Interviewer: The target is GMP synthase [glutamine-hydrolyzing] subunit A from Methanococcus maripaludis: MIVILNNGGQYVHRIQRSLKYLDVPAKIVPNSTTLEEIAANPEIKGVILSGGPDITKATNCENIALNSELPVLGICLGHQLISKAYGGEVSRADSEEYASIKIYVKQENDLFKGVPSEFTAWASHMDEVKVTPDCFEVLAYSDICGVESIKHKEKSIYGVQFHPEVSHTEYGDIILKNFCKKCGFGFEE

The starting nanobody, numbered sequentially like the target, is: QLQLVESGGGLVQAGGSMRLSCAASRNDGIVIMGWHRQAPGKQRELVAKIYEHFLKFADSVKGRFTISRDNTKNTVYLQMNSLKVEDTAVYYCAAFDDALDETYWGQGTQVTVSS

This is the structural model for those sequences.
Amino acid sequence: MIVILNNGGQYVHRIQRSLKYLDVPAKIVPNSTTLEEIAANPEIKGVILSGGPDITKATNCENIALNSELPVLGICLGHQLISKAYGGEVSRADSEEYASIKIYVKQENDLFKGVPSEFTAWASHMDEVKVTPDCFEVLAYSDICGVESIKHKEKSIYGVQFHPEVSHTEYGDIILKNFCKKCGFGFEE
Amino acid sequence: QLQLVESGGGLVQAGGSMRLSCAASRNDGIVIMGWHRQAPGKQRELVAKIYEHFLKFADSVKGRFTISRDNTKNTVYLQMNSLKVEDTAVYYCAAFDDALDETYWGQGTQVTVSS
């Protein structure tokens, strides 16, 4: 199964539903769930760090991002948490992204495999990653946000600033499926 | 509050092909569409479903059936090839509304495969 650490975002249950529709078992857990608890359960194959209102109340997620042996995906706040944990800069954007935005994929990669080079996504954020850590690469951007997705150069650790779990995000099912493949879930065709 | 209109059933010889269609009266909130079937004396079983780009098939139909969805027409299609007598059943269109957490069913269309 995949565990979803609940940082208090409005779309946390949609993450679980999206995984259910992909026939991937998922469980929402408190964001205080430790890396040790996760590592002790062999049924857990991957971790998603949810969106939320307050990065200062999600410090346990930073330890998971730094030290997990399992694949990690950060969504919205979770994307920012990963960047911050690895020494990136997160601060208030010059302009917020809210509702439908255009995402541009920078290069072919495993997270966006089978996704067009540009697509519409649902966004709801005031803060953004200003400086990406050196150990990460930028996978996607928008017209006003230079860092819409990140990937660790060596580990299966990913972030997206937009919401793949929301129905307004085109190809959100493909993006989530690609992450689930990194977790060891098989899919037909 | 959601109507599903099926078409395309009937009689076909074994080894033949048939295409079923199901039009939904709306598209908003409908995240999964698919087909189930019920043979005489058996329980209704999943044949195929589609969620966005994710497809799932019953083992008994893999490689013979395909499913597609046209969101501009709110229509799901089931293409059935290499039909067998055991495919004889009433085929039901199904649609799942995520917001209402409800499954809606069509009236069913008979598919009869003769040897």

Designer: Every structure and every effect on binding discussed here is computed rather than measured.

Interviewer: What does F96H do in the nanobody's CDR3?

Designer: It gives a predicted gain and becomes the reference, the design that further mutations build on and are compared with. Phe96 rests against target Tyr21. Histidine keeps that contact and adds a hydrogen bond, so a polar ring probably suits this tyrosine better. Elsewhere, binder Asp101 gains a salt bridge to target Arg17, while binder Asp98 loses its packing against Tyr21.

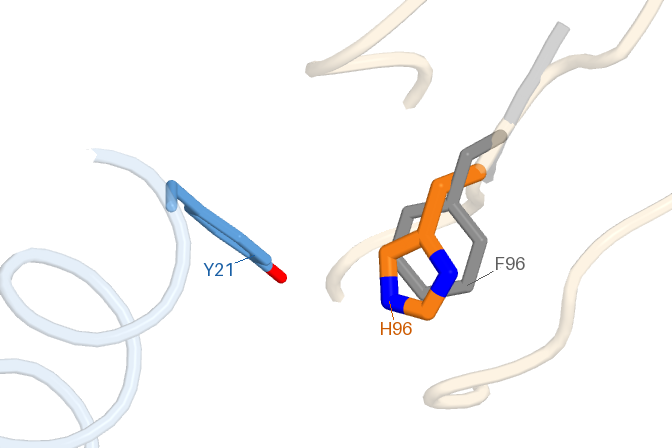
F96H beside target Tyr21, with the old side chain gray, the new one orange and target residues blue. In every panel, a dashed line is a polar contact in that particular model; only those that persist from model to model count as bonds in the text.

Interviewer: And Y51Q, in CDR2?

Designer: A large predicted loss, so Tyr51 stays. The tyrosine lies against target Tyr21, Leu22 and Asp173. With glutamine, the complex cannot be modelled reliably, so I can only infer that a flexible amide replaces the broad ring poorly.

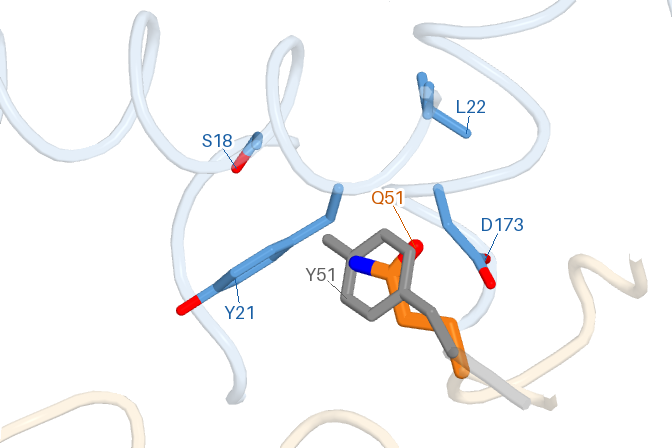
Y51Q with target Ser18, Tyr21, Leu22 and Asp173.

Interviewer: How does F54Y fare in the same loop?

Designer: Predicted binding improves, and this design becomes the reference. Phe54 touches target Leu22, Asp23 and Phe187. Tyrosine retains those contacts, reaches target Tyr21, and hydrogen-bonds to Asp23 and the Leu22 backbone. Its hydroxyl apparently finds polar partners without sacrificing ring packing. Binder Lys49 also gains a hydrogen bond to the Tyr21 backbone, although binder Lys56 loses its salt bridge to Asp23.

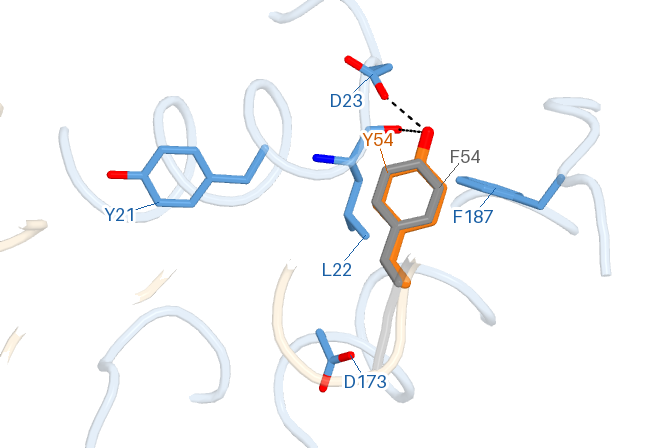
F54Y with target Tyr21, Leu22, Asp23, Asp173 and Phe187.

Interviewer: What about Y51F?

Designer: The prediction is essentially unchanged, and the reference keeps tyrosine. Phenylalanine covers the same target residues, Tyr21, Leu22 and Asp173, suggesting that the hydroxyl is dispensable here. Polar contacts shift around it: binder His96, for example, loses its hydrogen bond to Tyr21, while binder Lys56 regains its salt bridge.

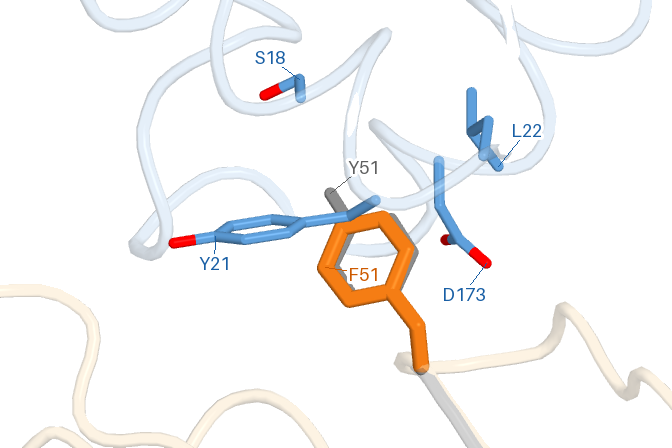
Y51F with target Ser18, Tyr21, Leu22 and Asp173.

Interviewer: Next door in CDR2, what happens with E52L?

Designer: There is a slight predicted gain, which is carried into the reference. Both side chains sit against target Asp173, and no other contacts change. An uncharged, nonpolar residue may be an easier neighbor for that aspartate than another acid.

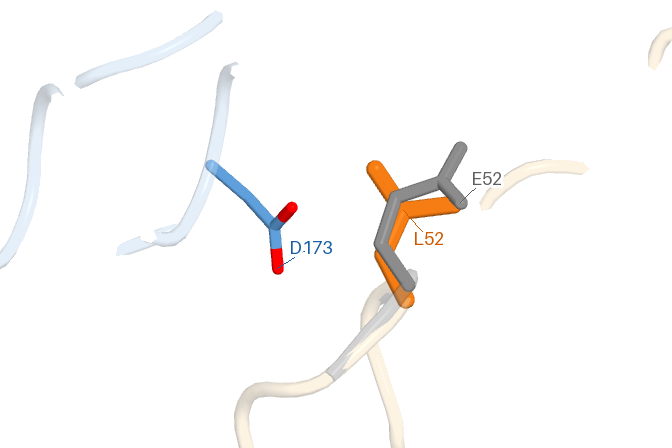
E52L beside target Asp173.

Interviewer: What does Y51H give?

Designer: No appreciable predicted change, so the reference stands. Histidine stays against target Tyr21 but no longer reaches Leu22 or Asp173. Binder Lys49 loses its hydrogen bond to the target backbone, and binder Asp101 switches its salt bridge from target Arg17 to Lys20. A smaller aromatic ring seems sufficient at position 51.

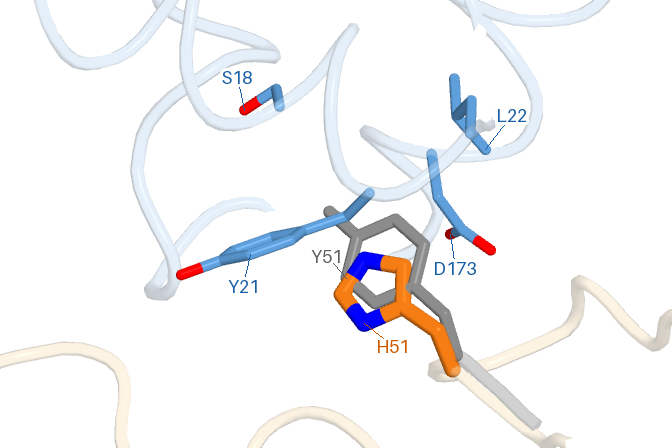
Y51H with target Ser18, Tyr21, Leu22 and Asp173.

Interviewer: And K49Y, also in CDR2?

Designer: That brings a predicted loss and is set aside. Tyrosine preserves the hydrogen bond to the backbone of target Tyr21 and leans against that residue, but gives up lysine's salt bridge to target Asp23. Binder Tyr54 loses its contacts with Asp23 too. New contacts with target Ser18 and Ser167 apparently cannot compensate, which suggests that a positive charge near Asp23 matters.

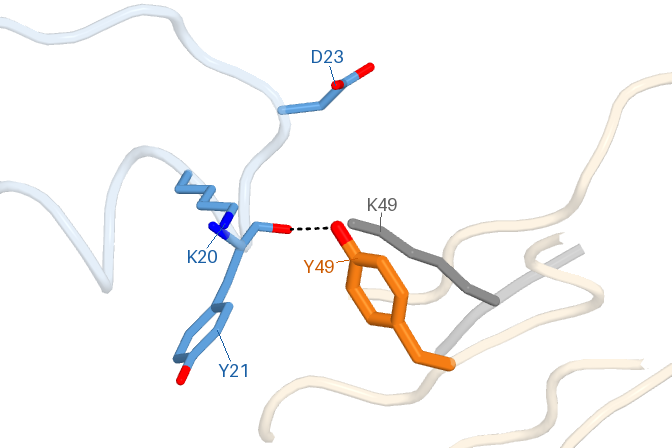
K49Y with target Lys20, Tyr21 and Asp23.

Interviewer: Further along that loop, how does K56R do?

Designer: It comes out about level in the prediction, so Lys56 remains. The lysine only grazes target Asp23 and Glu188, whereas arginine settles against Asp23 in a salt bridge. That may add little because binder Lys49 and Tyr54 already engage this aspartate.

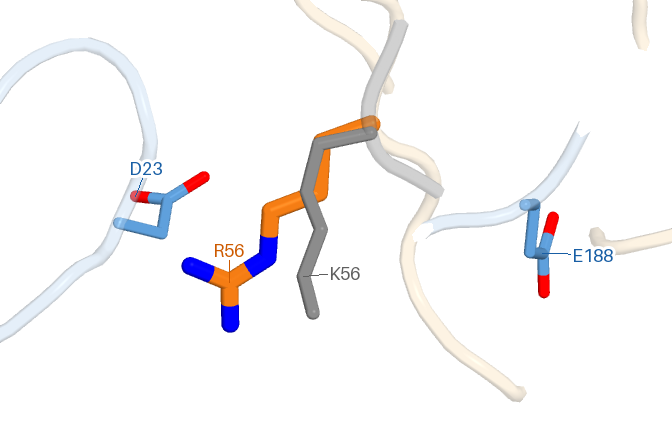
K56R with target Asp23 and Glu188.

Interviewer: What about I32V, in CDR1?

Designer: Predicted binding hardly moves, and Ile32 is retained. The shorter valine still touches target Tyr21, so isoleucine's extra carbon seems unnecessary. Binder Lys62, in the framework, picks up contacts with target Glu189 without evident benefit.

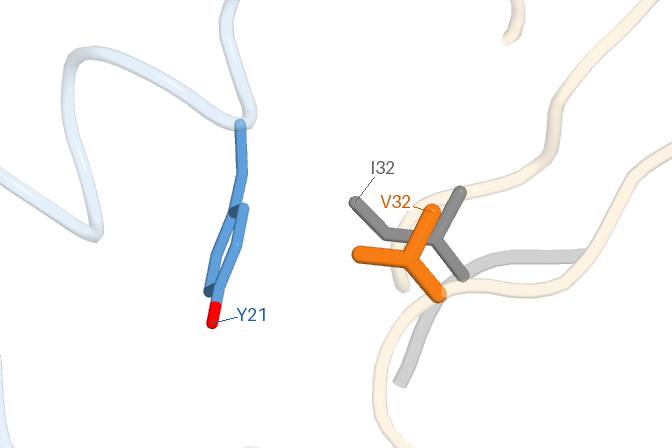
I32V beside target Tyr21.

Interviewer: Back in CDR2, what is the effect of Y51V?

Designer: The predicted loss is large, and the reference is unchanged. Valine touches target Tyr21 but misses Leu22 and Asp173. Binder Lys49 loses its hydrogen bond, and binder Asp101 its packing against target Arg17. Histidine has the same reduced reach at position 51 without the penalty, so those contacts alone don't explain the result. With tyrosine, phenylalanine and histidine tolerated, but neither glutamine nor valine, I infer a need for a flat aromatic ring.

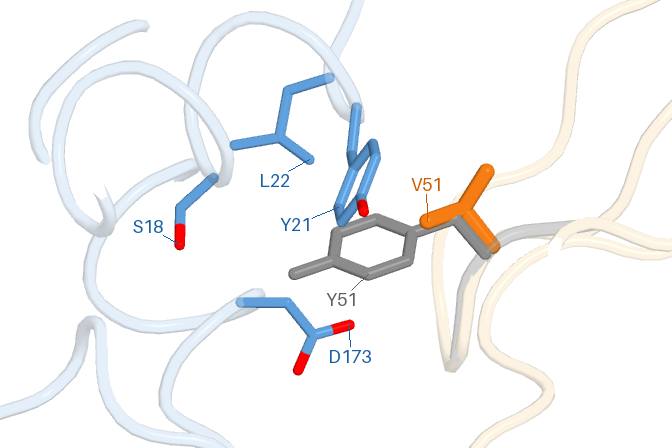
Y51V with target Ser18, Tyr21, Leu22 and Asp173.

Interviewer: And Y54F, which restores the starting residue?

Designer: It produces a predicted loss, so Tyr54 stays. Phenylalanine still meets target Leu22, Asp23 and Phe187, but the hydrogen bonds to Leu22 and Asp23 vanish, along with the contact to target Tyr21. Binder Lys49 loses its hydrogen bond as binder Lys56 recovers its salt bridge. This mirrors F54Y and supports a role for the hydroxyl.

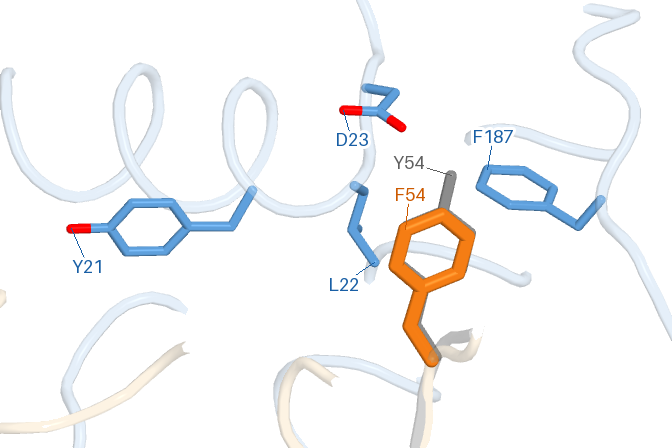
Y54F with target Tyr21, Leu22, Asp23 and Phe187.

Interviewer: How does L52N compare with the reference?

Designer: It shows a slight predicted loss and is not kept. Asparagine touches target Asp173 just as leucine does, so the contacts offer no explanation. Since leucine edges out both glutamate and neutral asparagine, its advantage may come from nonpolar packing more than from removing a charge.

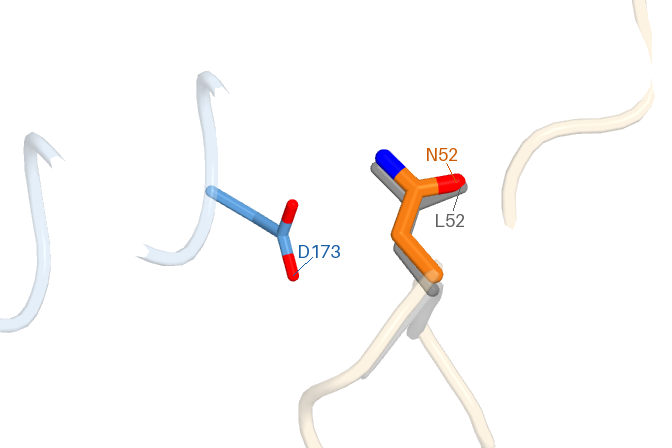
L52N beside target Asp173.

Interviewer: What does H53Y do at the neighboring position?

Designer: A large predicted loss follows, so His53 is retained. Both rings nestle against target Tyr171, Asp173 and Ile174, and a backbone hydrogen bond to Asp173 survives. However, histidine's side-chain hydrogen bond to Asp173 is exchanged for one to Tyr171, and contacts around target Asp23 rearrange. Histidine's compact ring probably places a donor beside Asp173 in a way the longer tyrosine cannot.

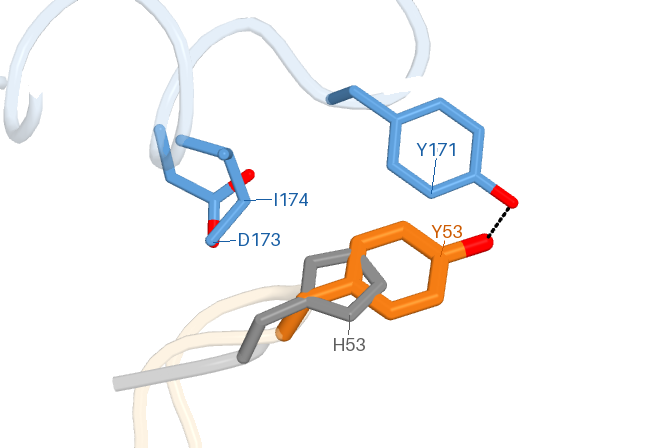
H53Y with target Tyr171, Asp173 and Ile174.

Interviewer: And D98Y, in CDR3?

Designer: Neither a gain nor a loss is predicted, and Asp98 stays. Aspartate forms salt bridges with target Arg14 and Arg17 and a hydrogen bond with target Tyr21. Tyrosine instead lies against those residues, keeping the backbone hydrogen bond to Arg17, while binder Lys49 loses its bond to Tyr21. Aromatic rings often sit well against arginine, which may offset the lost charge pairing.

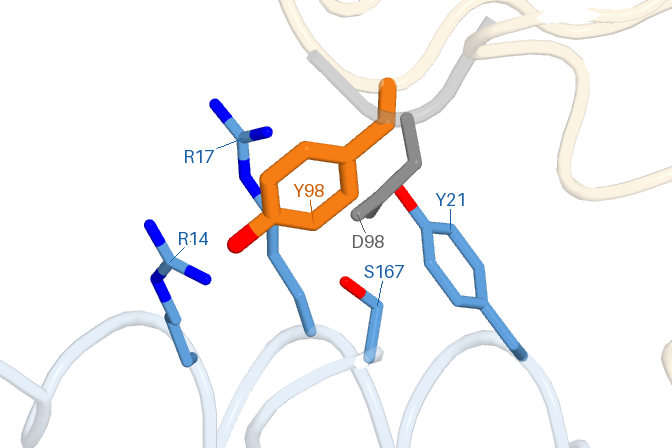
D98Y with target Arg14, Arg17, Tyr21 and Ser167.

Interviewer: Which design is best overall?

Designer: F96H+F54Y+E52L, with a large predicted gain over the start and a confidently modelled interface. Its sequence is: QLQLVESGGGLVQAGGSMRLSCAASRNDGIVIMGWHRQAPGKQRELVAKIYLHYLKFADSVKGRFTISRDNTKNTVYLQMNSLKVEDTAVYYCAAHDDALDETYWGQGTQVTVSS

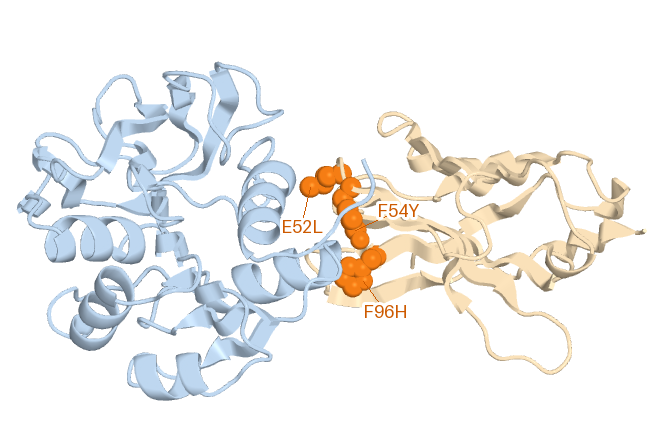
The whole final complex, with the target pale blue, the binder pale orange and the side chains of F96H+F54Y+E52L as orange spheres.

Interviewer: What does this target want from a binder?

Designer: The predictions favor surrounding target Tyr21 with all three CDRs, including small nonpolar residues at binder positions 31 and 32, while CDR2 also engages target Asp23 and Asp173.

In the binder's CDR2, they favor a positive lysine at 49, an aromatic ring at 51, a hydrogen-bonding histidine at 53 and tyrosine at 54, with a slight preference for leucine at 52. In CDR3, histidine is preferred to phenylalanine at 96, and Asp101 pairs with target Arg17. Binder position 98 accepts either aspartate or tyrosine beside the target's arginines.

Above all, avoid glutamine or valine at 51 and tyrosine at 53. Tyrosine at 49 and removal of the hydroxyl at 54 also bring predicted losses. An added contact, such as the salt bridge from arginine at 56, does not by itself mean a predicted gain.